# Minibinder substitutions against a DUF5606 protein

The target is a DUF5606 domain-containing protein from Hydrotalea sp., possibly just one domain of it.

Target sequence: MEYRKLIAISGMSGLFELAGSKTDGAIVRSLDDNITKFVSSRVHHFSHIESIEIFTVRENVNLVEVFKAMDKSSEVIPSEKDPKAILNYFKKVYPEMDFDRVYASDMKKMVRWYGIIKQNDIAIELPELSDSEEVATEG

Starting minibinder, 69 residues: QRYRRVIRQIYRLLEEYGDDEYHRSFLVNMIRRYFRRRGLDRATARAEARDIYDAALALYRRRRRRRRQ

Predicted complex (target, then binder):
């Protein structure tokens, strides 16, 4: 399963794969229990994880950049139930984040979503545009 | 034209993702971020991103029509 297929649903925990769109909702597969079901858009808001941006003190970044930073860090991932540990964690892992505009509930979701992504071995990646065909790097 | 390479990259992504509404926003934002990294202001980057996406989409839809004939 690809990172770009991930969605979150308001009022429901966890992450889902979008399986189909309908006028009044979506058919989704839960990554927690692998069950496919219909979810009404009248009651729930759907968020494509690939489109989420995070406030920083500079330019906003795609959420994927925060997850990449979490992958690179040696800091212990905090419990999603501990708001102070979560805040301290992100202050170490992504200090450019705008902590006045990114709420505790947003950071809790990031911790929860990161855990699900890793448990399902989903590669944390999005395509990027380039002005040239290659990027010269010295390995 | 300078942006031909960007249009080509978006065209390839349209072949992979399709032209549905869910992916339009994602691709437009990708182009916008690309231009912001190159120094365009927010309004200009947004406008150029929409134009680039529309150009790539037109090419994508024209080629799909030819394949169906």
């Amino acid at each position: 399963m690809e990172y770009r297929k991930l969605i979150a649903i308001s009022g429901m925990s966890g992450l889902f794969e979008l399986a189909g769109s309908k006028t009044d909702g979506a058919i989704v597969r839960s990554l927690d229990d692998n069950i496919t079901k219909f979810v009404s858009s009248r009651v729930h808001h759907f968020s494509h994880i690939e489109s989420i941006e995070i406030f920083t003190v500079r330019e906003n970044v795609n959420l994927v950049e925060v997850f990449k930073a979490m992958d690179k860090s040696s800091e212990v991932i905090p419990s999603e139930k501990d708001p102070k540990a979560i805040l301290n964690y992100f202050k170490k892992v992504y200090p450019e984040m705008d902590f006045d505009r990114v709420y505790a509930s947003d950071m809790k979701k990031m911790v929860r979503w990161y855990g699900i992504i890793k448990q399902n071995d989903i590669a944390i990646e999005l395509p990027e545009l380039s002005d040239s065909e290659e990027v010269a790097t010295e390995g | 034209q300078r942006y031909r390479r960007v249009i080509r990259q978006i065209y390839r992504l349209l072949e992979e993702y399709g032209d549905d509404e869910y992916h339009r926003s994602f691709l437009v934002n990708m182009i916008r971020r690309y231009f912001r990294r190159r120094g365009l202001d927010r309004a200009t980057a947004r406008a150029e991103a929409r134009d680039i996406y529309d150009a790539a989409l037109a090419l994508y839809r024209r080629r799909r029509r030819r394949r169906r004939q």

The target site combines strand residues such as L18, S21, K22 and H48, helix residues such as R4, K5 and E50, and loop residues including E59 and the acidic stretch from L126 to E133. All structures and binding effects here are predictions from scoring modelled interfaces, not measurements. Each trial is compared with the parent sequence, the best design up to that point.

## Trial 1

Problem: Binder R42, in helix 3, only grazes target E59. What does R42A do?

Solution: The score is essentially unchanged, and the parent sequence stays. A42 has no lasting target contact, which suggests that the arginine's charge contributes little here.

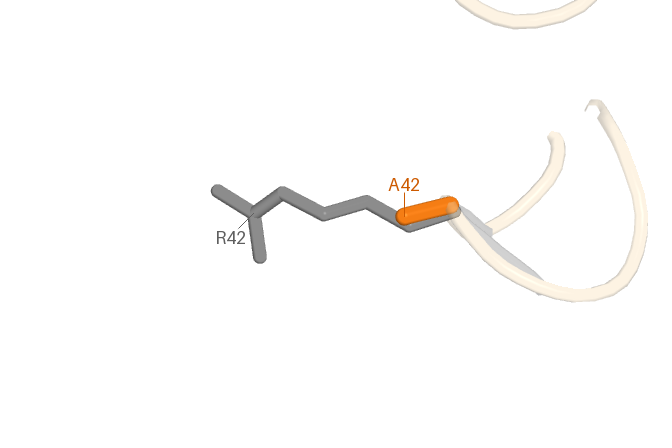
R42A, with the old binder overlaid on the new pose and no target residue near enough to draw; close-ups show old side chains in gray, new ones in orange and target residues in blue. These views use one predicted model apiece and draw its polar contacts as dashes; the text counts only contacts that most of the models share.

## Trial 2

Problem: Binder R8, in helix 1, brushes target E133. How does R8H compare?

Solution: The two are level by the score, so R8 remains. H8 brushes target E134 instead. Binder R12 gains a salt bridge to E134, and binder R33 bridges to target E50 and rests on L126, without any net predicted benefit.

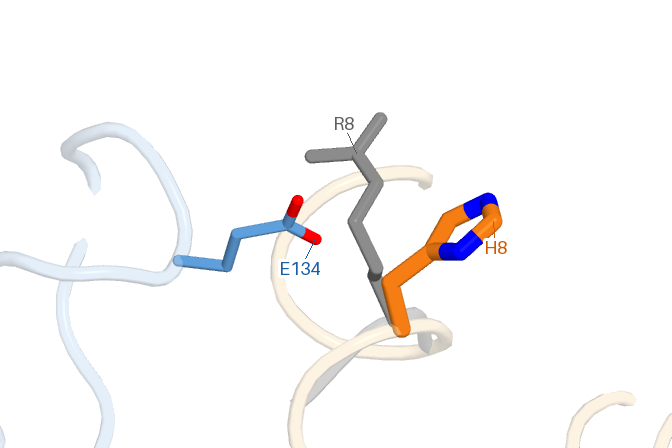
R8H near target E134, with the old binder overlaid on the new pose.

## Trial 3

Problem: Binder R42 still lies at the edge of target E59. What follows from the neutral, polar substitution R42N?

Solution: It ties with the parent sequence and is not kept. N42 finds no steady partner. Binder H23 gains a hydrogen bond to target E50, while binder Y34 stops packing against target D131. As with alanine, position 42 appears to carry little load.

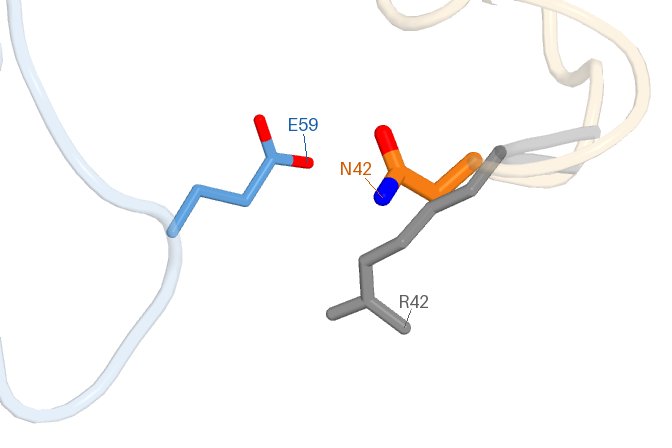
R42N and target E59.

## Trial 4

Problem: Binder R38, in helix 2, makes marginal contact with target D131. Does R38Q change the prediction?

Solution: Not appreciably, and the parent sequence is retained. Q38 touches D131 just as lightly, so a positive charge seems dispensable at this stage.

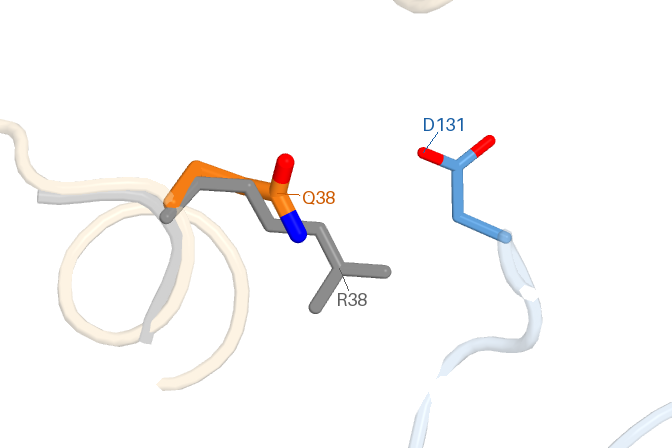
R38Q beside target D131, with the old binder overlaid on the new pose.

## Trial 5

Problem: Binder R32, in helix 2, forms a salt bridge with target E53. How does R32I fare?

Solution: The score rates it comparable, and R32 stays. I32 has no persistent contact, while binder R5 gains a hydrogen bond to the backbone of target D131. The lost bridge may be worth little, as is common where water competes for charges, or the new bond may offset it.

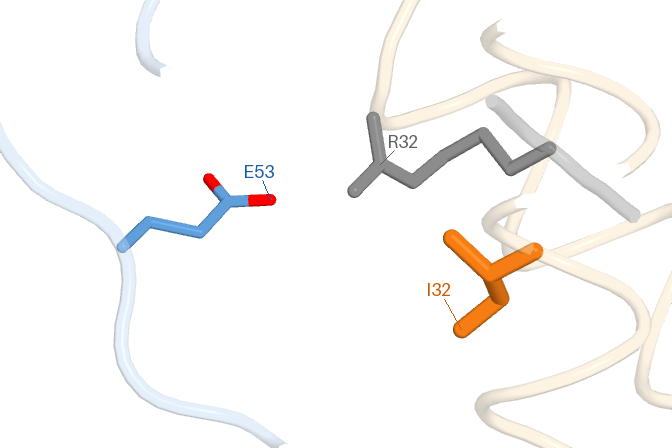
R32I and target E53.

## Trial 6

Problem: Binder R5, in helix 1, skims target D131. What is the effect of R5N?

Solution: R5N is superior by the score and enters the parent sequence. N5 hydrogen-bonds to the backbone of target S130. A short amide has less freedom to lose than an arginine, so it probably holds this loop's main chain at lower cost.

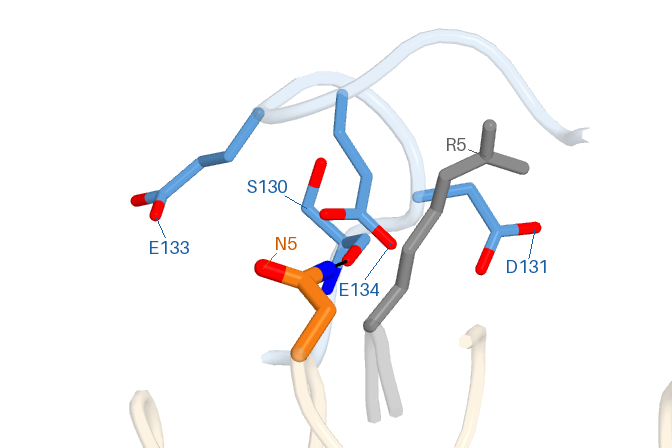
R5N with target S130, D131, E133 and E134.

## Trial 7

Problem: Binder E21, in helix 2, has no steady contact with the target. What happens with E21I?

Solution: By the score the variant is inferior, and it is dropped. I21 also lacks a steady partner, yet the pose shifts. The contacts do not explain the result. One possibility is that glutamate supports the start of the helix better than a branched, nonpolar side chain does.

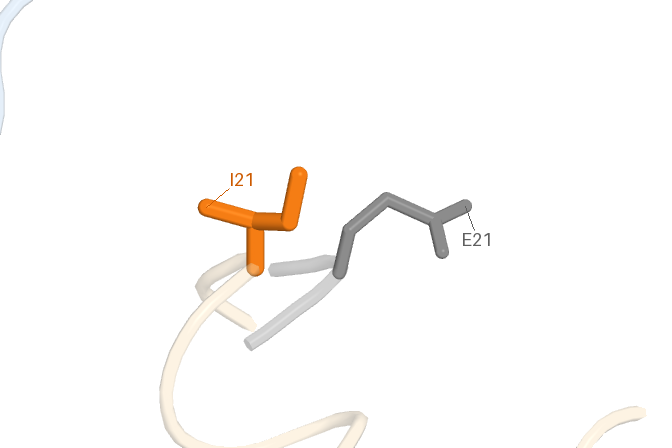
E21I, with no target residue near enough to draw.

## Trial 8

Problem: Binder Q9, in helix 1, lies against target L129 and hydrogen-bonds to the S130 backbone. Where does Q9A rank?

Solution: It is inferior by the score, so Q9 stays. The variant has no reliably modelled pose from which to read contacts. Alanine lacks both glutamine's reach and its amide, and probably gives up a hold on the loop.

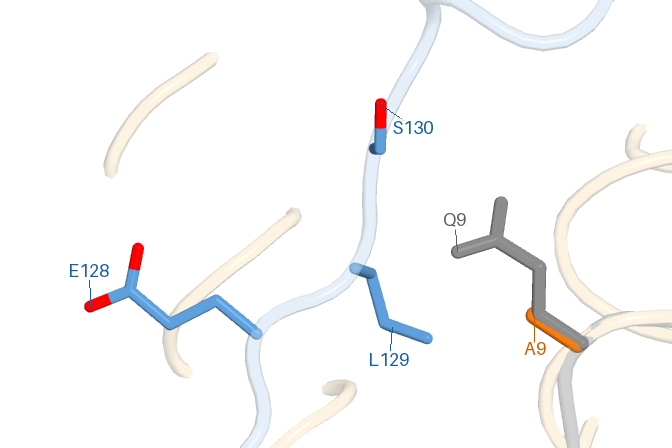
Q9A with target E128, L129 and S130, the variant overlaid on the earlier design's pose.

## Trial 9

Problem: Binder Y34, in helix 2, packs against target L129 and D131 and hydrogen-bonds to D131. How does Y34W perform?

Solution: The score marks it as inferior, and it is set aside. W34 keeps the L129 contact and a hydrogen bond to D131, but no longer packs against the aspartate. Elsewhere, binder Y22 meets target L18, binder F26 meets target R4, and binder R33 bridges to target E128. Despite these additions, the larger ring seems to fit the loop less well than tyrosine.

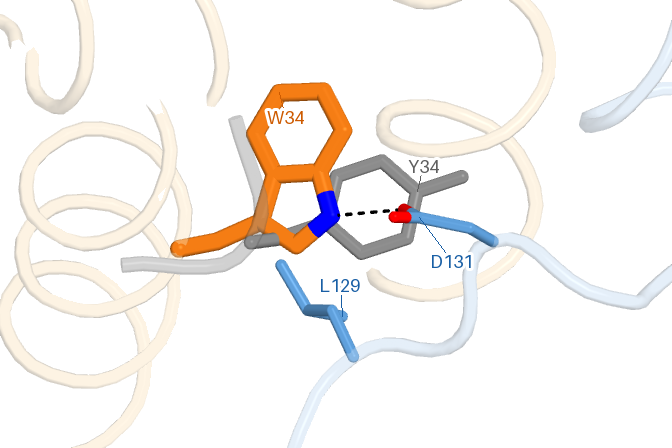
Y34W with target L129 and D131.

## Trial 10

Problem: Binder M30, in helix 2, rests on target P127 and L129. What does M30R bring?

Solution: The result is superior by the score, and M30R joins R5N in the parent sequence. R30 keeps both contacts and adds packing and a salt bridge with target E50, although it sits near the like charge of target R4. Arginine's hydrocarbon stem plausibly stands in for methionine while its tip reaches the acid.

The pose also shifts, which may contribute. Binder E16 gains a salt bridge to target K5. Binder Y17 leaves target R4 for L18 and a backbone hydrogen bond with S21, and binder Y22 loses its packing on target H48.

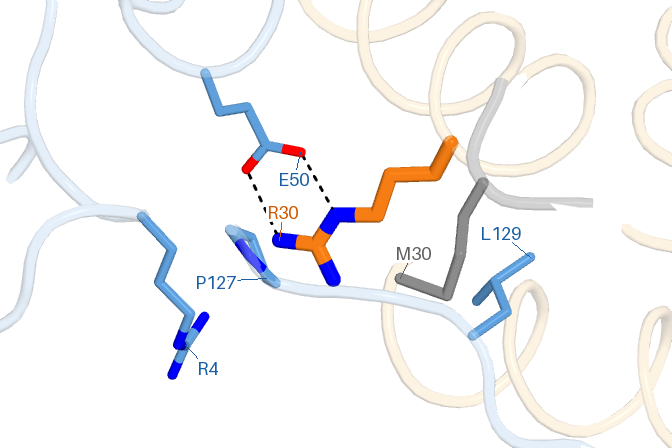
M30R among target R4, E50, P127 and L129.

## Trial 11

Problem: Binder H23, in helix 2, hydrogen-bonds to target S21 and H48. What comes of H23N?

Solution: Neither version has the edge by the score, and H23 remains. N23 makes both hydrogen bonds, suggesting that suitably placed polar atoms matter more here than the ring.

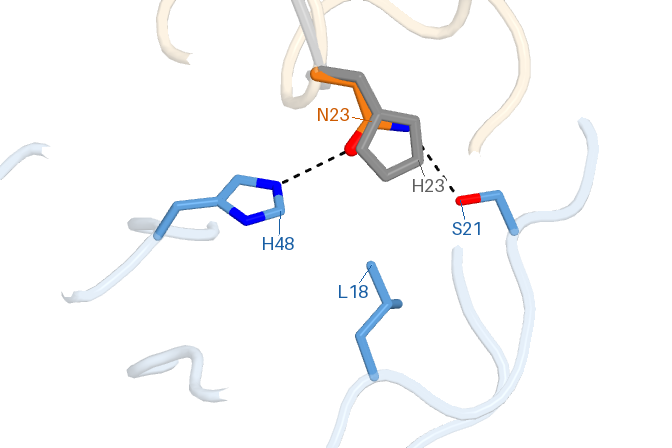
H23N with target L18, S21 and H48.

## Trial 12

Problem: Binder R8 now glances off target A136 and T137. What does the charge reversal R8D do?

Solution: The score hardly moves, and the parent sequence stands. D8 has no consistent contact. With histidine also tolerated, position 8 looks peripheral, even beside the target's acidic tail.

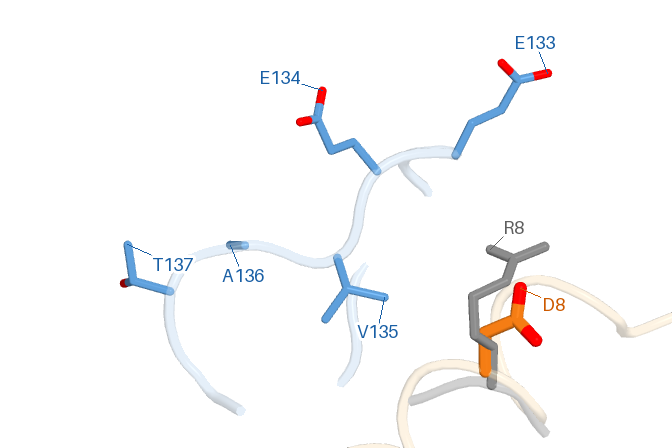
R8D with target residues E133 to T137.

## Trial 13

Problem: In this parent sequence, binder Q9 packs against target L129 and S130 and hydrogen-bonds to the S130 backbone. How does Q9R compare?

Solution: Q9R proves inferior by the score and is discarded. R9 hydrogen-bonds to S130 but loses the packing. Binder N5 loses its bond to the S130 backbone and binder R33 its bond to the target E50 backbone, while binder R42 gains contact with target E59. Taken with Q9A, this suggests that glutamine's length and amide suit the loop better than a tiny or a longer, charged side chain.

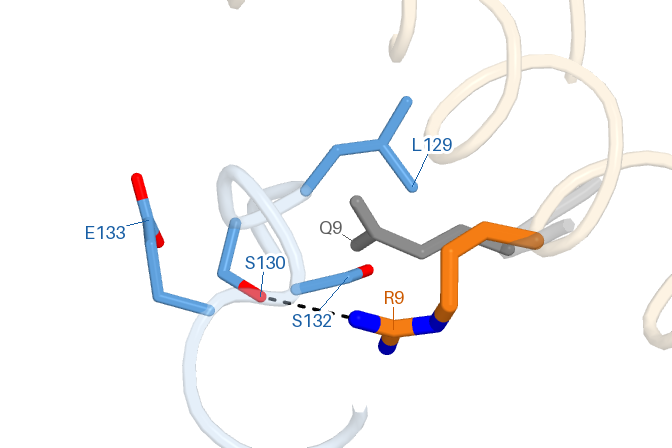
Q9R with target L129, S130, S132 and E133.

## Trial 14

Problem: Binder R30 lies on target P127 and L129 and pairs with E50, close to target R4. What is the outcome of R30Y?

Solution: By the score it is far inferior, so R30 is retained. No trustworthy pose emerges. Tyrosine cannot form the salt bridge, but neither can methionine, which does give a pose. Shape is therefore a likely factor: a rigid ring may not fit where two flexible chains do.

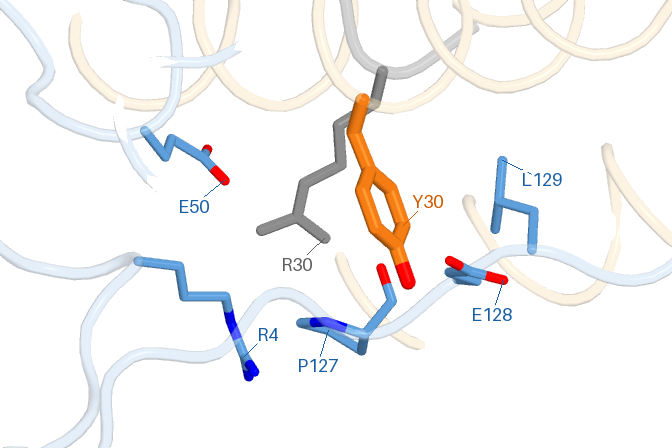
R30Y with target R4, E50, P127, E128 and L129.

## Trial 15

Problem: Binder I31, in helix 2, packs against target L129. How does I31F rank?

Solution: The substitution is inferior by the score and is not adopted. F31 still meets L129, and new contacts join binder V6, R33 and R42 to target L129, E128 and E59, respectively. However, binder N5 loses its bond to the target S130 backbone, and binder R30 its packing on target E50. The extra bulk may nudge the loop away from these partners.

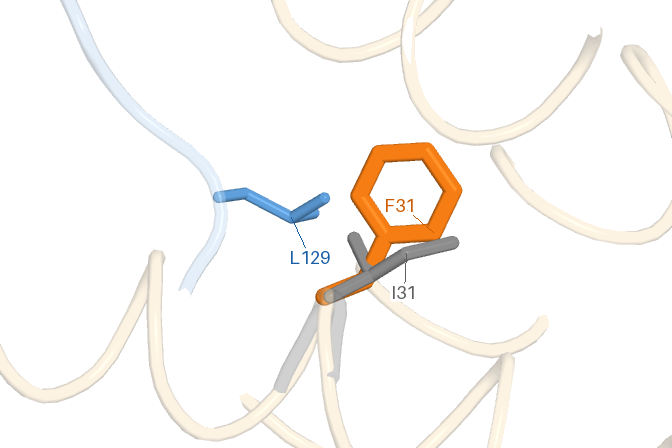
I31F against target L129.

## Trial 16

Problem: Binder D20, in the loop between helices 1 and 2, lightly touches target S21, K22 and T23. What does D20Q change?

Solution: The score finds D20Q superior, and it is carried forward. Q20 packs against S21 and K22 and hydrogen-bonds to the K22 backbone. Binder Y17 also gains packing on target K5 and H48, and binder R42 on target E59. Glutamine's extra reach and ability to donate a hydrogen bond probably serve this strand better than aspartate's charge, despite the nearby lysine.

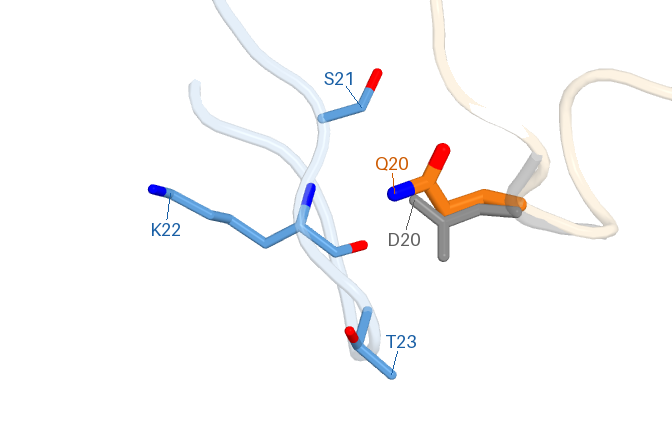
D20Q with target S21, K22 and T23.

## The resulting design

The best design carries R5N/D20Q/M30R. It is far superior to the start by the score, and its interface is predicted with confidence.

Final sequence: QRYRNVIRQIYRLLEEYGDQEYHRSFLVNRIRRYFRRRGLDRATARAEARDIYDAALALYRRRRRRRRQ

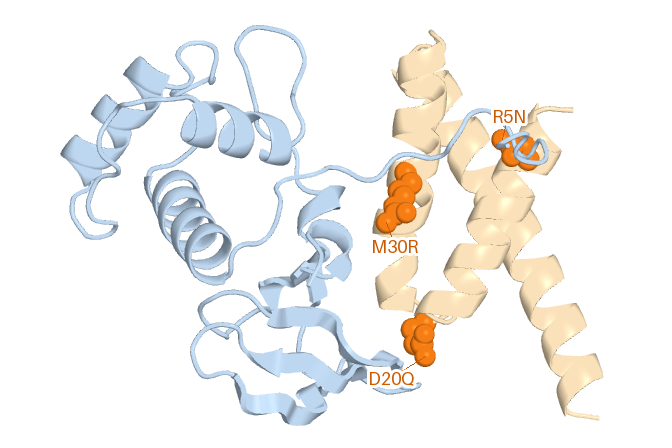
The whole final complex, with the target in pale blue, the binder in pale orange and side chains that differ from the start as orange spheres.

## What this target wants from a binder

The predictions favor a close fit around target L129, supplied by binder Q9, I10, R30, I31 and Y34. Amides at binder positions 5 and 9 hydrogen-bond to the adjoining backbone at target S130. Position 30 does best with a long, flexible, positive side chain that spans target P127 and L129 and reaches E50.

Along the target's strands, the predictions favor glutamine at binder position 20 for the K22 backbone, and accept histidine or asparagine at 23 for target S21 and H48. Binder Y17, Y22 and F26 add aromatic packing in this region, and binder E16 and R33 form salt bridges, though none of these is tested by substitution.

The predictions disfavor larger rings at binder positions 30, 31 and 34, alanine or arginine at 9, and isoleucine at 21. Positions 8, 32, 38 and 42 tolerate the substitutions tried, so an arginine near one of this target's acids is not in itself a sign of stronger predicted binding.